An arginine on an exposed loop marks this site on the Secretion system C-terminal sorting domain-containing protein from Dyadobacter sp. 50-39. The binder is an antibody Fv. All structures and changes in binding are computed, not measured.

Target: MAVVGIEEQETAAPATDLFVSPNPNSGQFEVSFYLNKGEAAVLSVLDMRGNAHFRQTLSGEGIHRQKISLSNIPSGTYLVQIKRESGSTSTRTIILK

Starting design: VH: EVQLQQSGTVLARPGASVKMSCEASGYTGKLPFFHWVKQRPGQGLEWIGAIYPQSGETSYIQKFKGKAKLTAVTSTTSVYMELSSLTNEDSAVYYCTLTDVYTQNTYWGQGTLVTVSA VL: EIVLTQSPVTLSVTPGDSVSLSCRASRDVSKYLHWFQQTSHESPRLLIKYASTRASGIPSRFSGSGSGTDFTLSINSVETEDFGMYFCQQTYGQYVTFGGGTKLEIK

Numbering is sequential along each chain; H: and L: mark the binder's heavy and light chains, and unprefixed residues are the target's. The arginine, Arg49, initially hydrogen-bonds to the CDR-L3 backbone from L:Thr91 to L:Gln94 and rests against H:Phe33, H:His35 and L:Val96. CDR-H2 reaches across the neighbouring target strands. Each step edits the reference, meaning the best design so far.

Consider H:Val101Leu with L:Val96Tyr. Relative to the reference, predicted affinity is sharply lowered. H:Val101 ordinarily lies against Leu46, Gly50 and Ala52, and L:Val96 against Arg49, but the variant has no reliable pose. Both side chains grow, so crowding is plausible, though neither can be singled out.

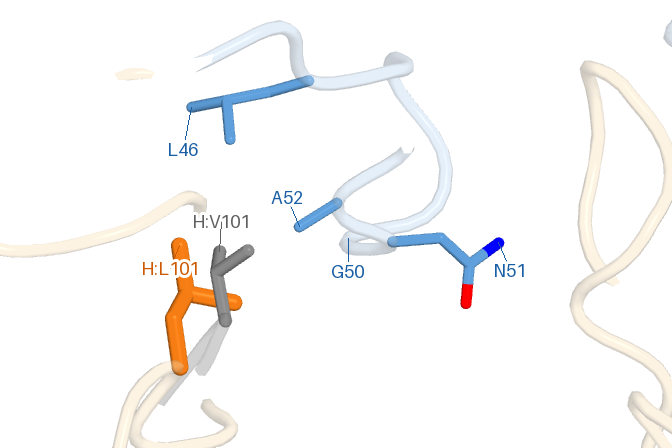
H:Val101Leu overlaid on the reference pose, with the old side chain gray, the new one orange, and target residues Leu46, Gly50, Asn51 and Ala52 blue. These views use one predicted model apiece and draw its polar contacts as dashes; some don't hold up in repeat predictions, and the text doesn't count them.

In the presence of L:Gly93Pro, modelled binding appears greatly diminished. The glycine's backbone hydrogen-bonds to Arg49, whereas the variant cannot be placed with confidence. Proline's ring may forbid the loop shape that this bond requires.

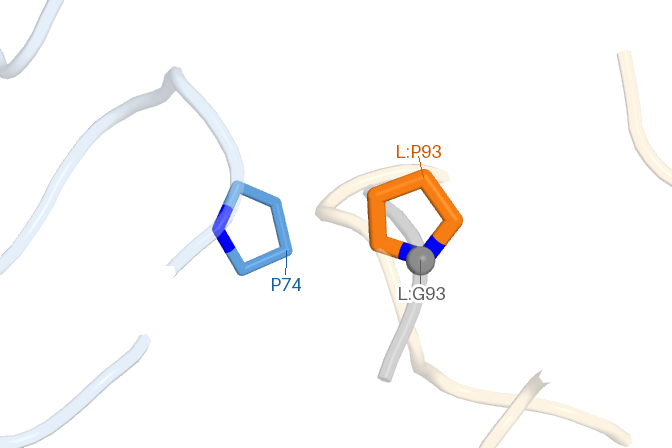
L:Gly93Pro, shown with target Pro74.

Assessed with H:Tyr52Arg, the binder is predicted to underperform the reference badly. This CDR-H2 tyrosine covers Leu46 and Leu79 and hydrogen-bonds to Gln81. No dependable complex emerges with arginine, whose flexible, charged side chain probably suits the leucine patch poorly.

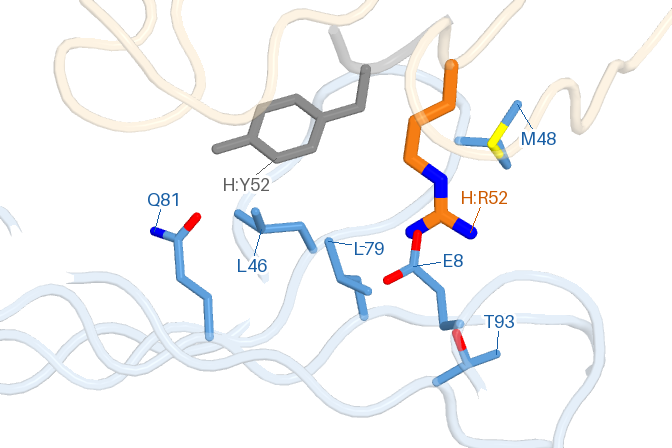
H:Tyr52Arg, with target residues including Leu46, Met48, Leu79 and Gln81.

Consider H:Glu57Tyr with L:Tyr32His. Expected affinity falls far below the reference. The glutamate lies along Met48, Thr77 and Leu79 and hydrogen-bonds to Thr93, while the CDR-L1 tyrosine leans on Asn51. The new pose is uncertain; added bulk at the first position or a smaller ring at the second could be responsible.

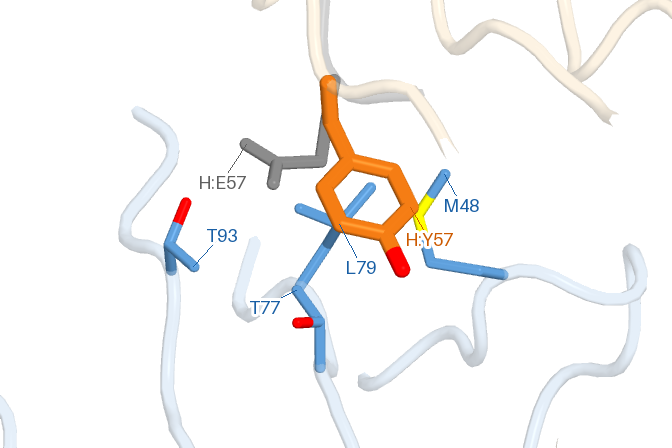
H:Glu57Tyr overlaid on the reference pose, with target Met48, Thr77, Leu79 and Thr93.

With H:Ser59Val and L:Tyr92Ala present, predicted binding appears much weaker. H:Ser59 sits against Met48, which valine only grazes. L:Tyr92 hydrogen-bonds through its backbone to Arg49 and also bonds to the Asn72 backbone; alanine merely brushes Arg49 and Pro74. Elsewhere, H:Tyr52 gains Met48 but yields its Gln81 bond to H:Tyr102, and H:Glu57 loses Leu79 and Thr93. The pair seems to unsettle both chains' contacts.

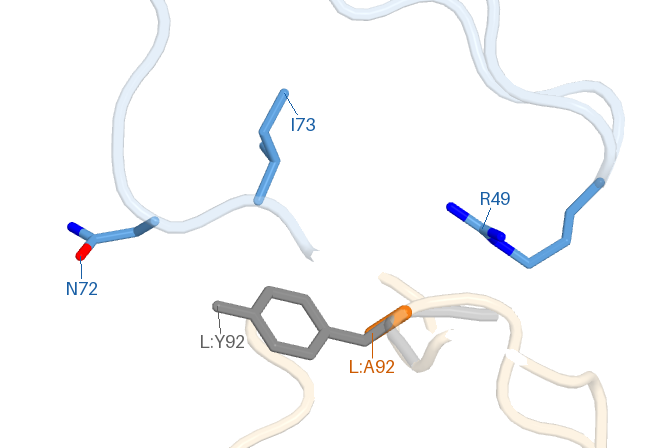
L:Tyr92Ala, with target Arg49, Asn72 and Ile73.

Assessed with L:Tyr50Asn, the binder trails the reference by a wide computed margin. The CDR-L2 tyrosine hydrogen-bonds to Asn51. Asparagine is also polar but may be too short to reach, and the variant finds no convincing pose.

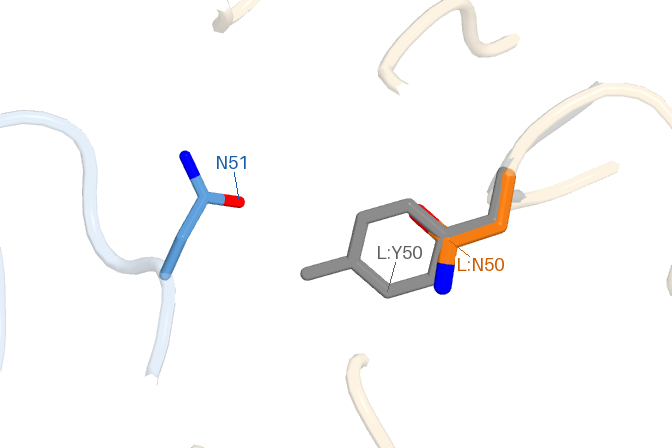
L:Tyr50Asn overlaid on the reference pose, with target Asn51.

Consider H:Phe33Ala. Predicted affinity drops steeply from the reference. This CDR-H1 ring lies over Met48, Arg49 and Gly50. Without it the binder's placement is unresolved, plausibly because a methyl group leaves the target loop unsupported.

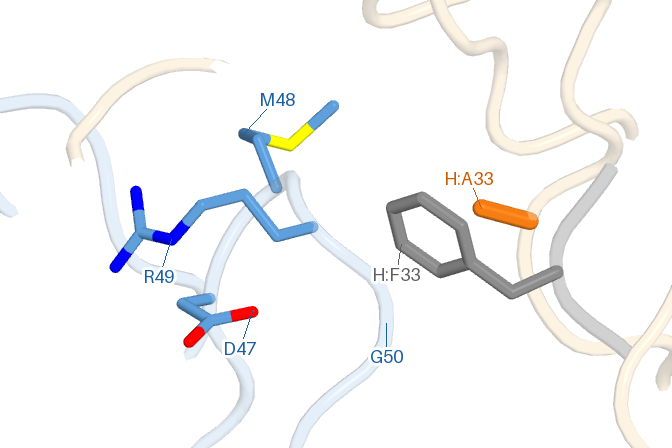
H:Phe33Ala overlaid on the reference pose, with target Asp47, Met48, Arg49 and Gly50.

In the presence of H:Leu31Phe, H:Ala50Val, H:Ser55Thr and L:Tyr95Arg, modelled binding appears severely diminished. The original residues only skim the target: H:Leu31 at Leu46 and Gln81, H:Ala50 at Met48, H:Ser55 at Leu79 and Thr91, and L:Tyr95 at Arg49. Those faint contacts do not explain the loss, and no trustworthy pose remains. Extra bulk, or positive charge near Arg49, might contribute.

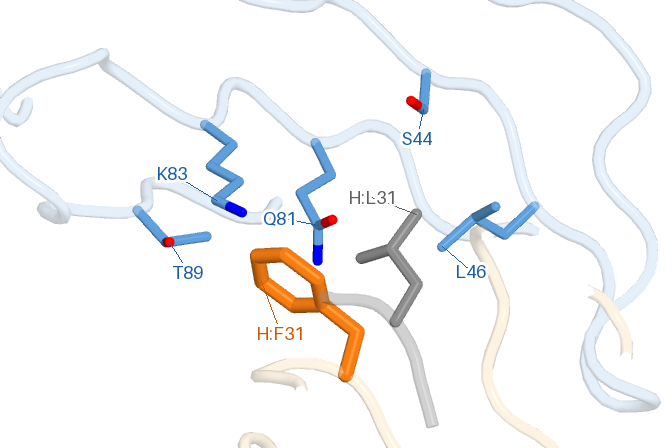
H:Leu31Phe, with target Ser44, Leu46, Gln81, Lys83 and Thr89.

Assessed with H:Leu31Asn, the binder is predicted to outperform the reference. Where leucine hardly reaches Leu46 and Gln81, asparagine hydrogen-bonds to Thr89. H:Gln54 also settles against Thr89, bonding to its backbone and to Thr91, although H:Val101 leaves Ala52. A small amide seems to suit this threonine-bearing strand better than a hydrophobic group. This variant replaces the starting design as the reference.

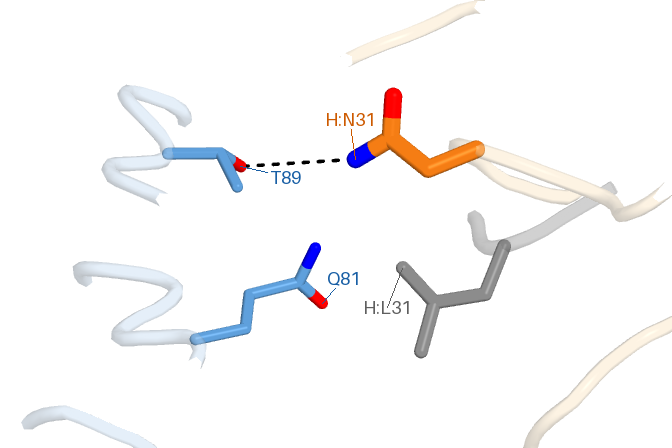
H:Leu31Asn, with the earlier binder overlaid on the new pose beside target Gln81 and Thr89.

Consider L:Val96Phe. Relative to the reference, computed affinity is greatly lowered. Valine fits against Arg49, while phenylalanine gives no credible complex. Together with the earlier tyrosine variant, this suggests too little room here for an aromatic ring.

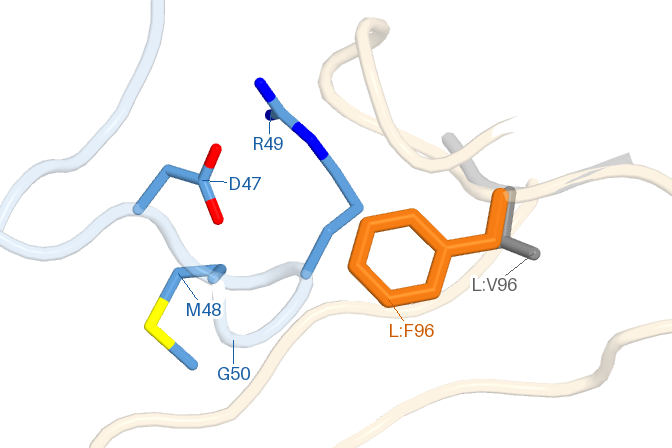
L:Val96Phe overlaid on the reference pose, with target Asp47, Met48, Arg49 and Gly50.

With L:Tyr92Gln and L:Gly93Asp present, predicted binding appears far weaker. Both original residues hold Arg49 through their backbones, and the tyrosine also bonds to Asn72. The variant cannot be reliably positioned. An acid near arginine looks attractive, but preserving the loop's shape may matter more.

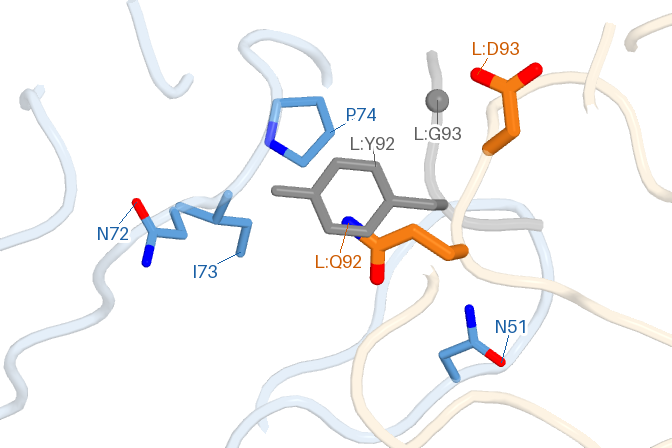
L:Tyr92Gln and L:Gly93Asp, with target Asn51, Asn72, Ile73 and Pro74.

Assessed with H:Ser55Ile and L:Tyr92Phe, the binder is expected to outperform the reference. Isoleucine keeps serine's contact with Thr91, perhaps offering it more nonpolar surface. Phenylalanine retains the backbone bond to Arg49 but, lacking a hydroxyl, gives up the bond to Asn72. L:Tyr50 now presses against Asn51, while H:Asn31 loses its Thr89 bond, H:Gln54 its Thr89 packing and H:Tyr52 its Leu46 contact. These exchanges do not clearly explain the gain. Both edits carry forward.

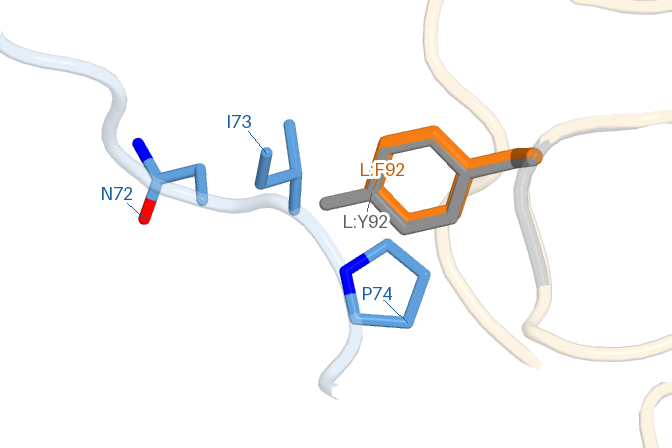
L:Tyr92Phe, with target Asn72, Ile73 and Pro74.

Consider H:Phe33Asn with H:Glu57Asp. Modelled affinity is far lower than the reference's. There, the phenylalanine covers Leu46, Met48, Gly50 and Leu79, and the glutamate meets Met48 and Thr77. The variant has no settled pose; its shorter, polar side chains probably cover this largely nonpolar patch poorly.

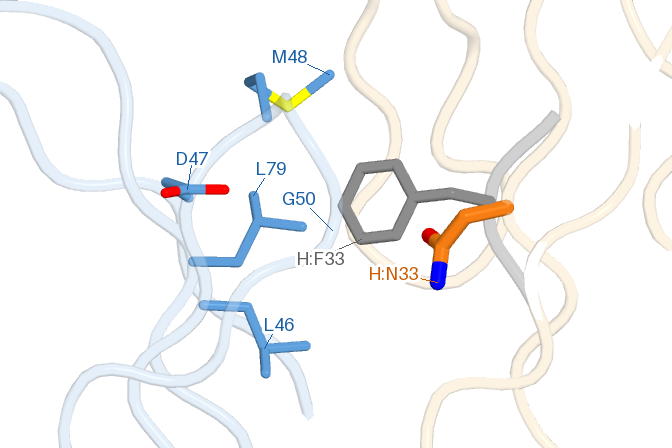
H:Phe33Asn overlaid on the reference pose, with target residues including Leu46, Met48, Gly50 and Leu79.

In the presence of H:Asn105Glu and L:Gln94Ser, predicted binding appears essentially unaffected. Neither asparagine nor glutamate at this CDR-H3 position steadily touches the target. Serine preserves glutamine's backbone bond to Arg49, which may explain the tolerance. The reference stays unchanged.

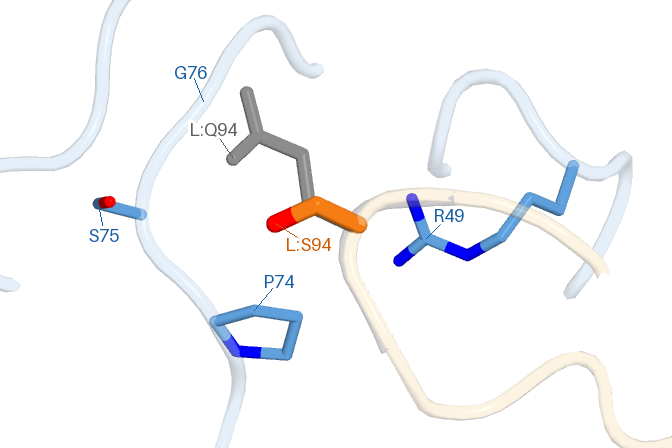
L:Gln94Ser, with target Arg49, Pro74, Ser75 and Gly76.

Assessed with H:Gln54Glu and L:Gln94Ser, the binder is predicted to perform much like the reference. H:Gln54 bonds to Thr91 and the Thr89 backbone; glutamate bonds to Gln81, Thr89 and Thr91. H:Lys30 and H:Asn31 also engage Thr89, and serine again keeps the Arg49 bond. The cost of stripping water from a carboxylate may offset the added bonds. Neither edit is retained at this step.

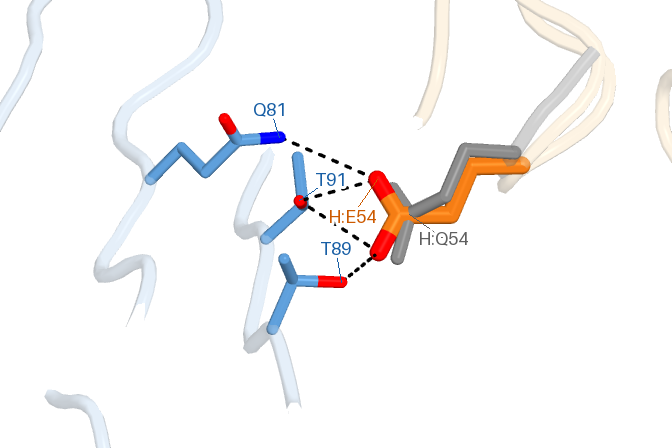
H:Gln54Glu, with target Gln81, Thr89 and Thr91.

Consider H:Lys30Thr, H:Gln54Glu, L:Ser30Arg and L:Gln94Ser together. Relative to the reference, predicted affinity is raised. H:Thr30 rests on Lys83, which lysine scarcely touches, possibly relieving repulsion between like charges. L:Arg30 reaches the Asn72 backbone with a hydrogen bond, where serine has no lasting contact. H:Glu54 and L:Ser94 bond as in the preceding step. Since that pair alone is neutral, the gain probably depends on one or both position 30 edits. All four are kept.

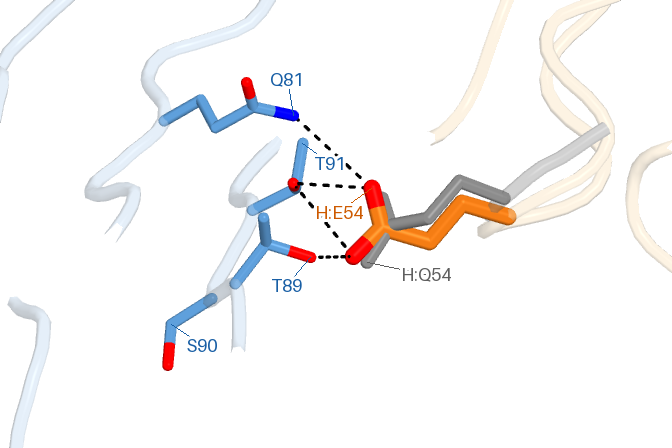
H:Gln54Glu, with target Gln81, Thr89, Ser90 and Thr91.

This design is the best overall and is predicted to bind far better than the start. It carries H:Lys30Thr, H:Leu31Asn, H:Gln54Glu, H:Ser55Ile, L:Ser30Arg, L:Tyr92Phe and L:Gln94Ser.

Final design: VH: EVQLQQSGTVLARPGASVKMSCEASGYTGTNPFFHWVKQRPGQGLEWIGAIYPEIGETSYIQKFKGKAKLTAVTSTTSVYMELSSLTNEDSAVYYCTLTDVYTQNTYWGQGTLVTVSA VL: EIVLTQSPVTLSVTPGDSVSLSCRASRDVRKYLHWFQQTSHESPRLLIKYASTRASGIPSRFSGSGSGTDFTLSINSVETEDFGMYFCQQTFGSYVTFGGGTKLEIK

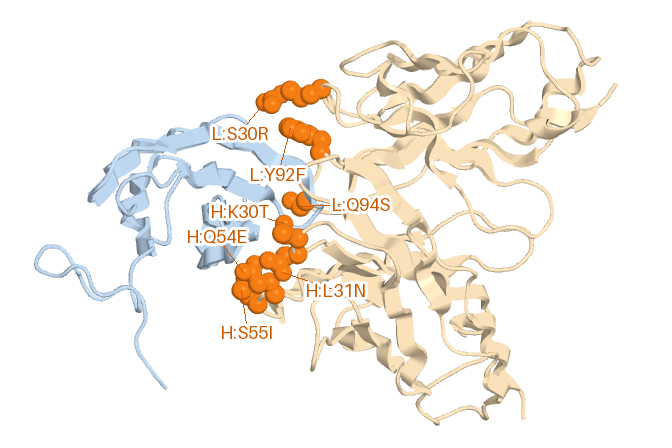
The final complex, with the target pale blue, the binder pale orange and side chains that differ from the start as orange spheres.

The predictions favor a binder that cradles Arg49 with the CDR-L3 backbone, keeping flexible L:Gly93, compact L:Val96 and probably an aromatic ring at L:92, while L:94 accepts glutamine or serine. They also favor aromatic side chains around that core: H:Phe33 over Met48 and Gly50, H:Tyr52 at Leu79 and Gln81, and L:Tyr50 at Asn51.

The room for predicted improvement lies mainly at the rim. Small, polar H:Asn31 near Thr89 is the only gain shown in isolation; H:Thr30, H:Ile55, L:Arg30 and L:Phe92 are supported only in combinations. The predictions argue against proline at L:93, large rings at L:96, arginine at H:52 and shrinking the core aromatics. They also suggest keeping H:Glu57, although it is only ever edited alongside another position.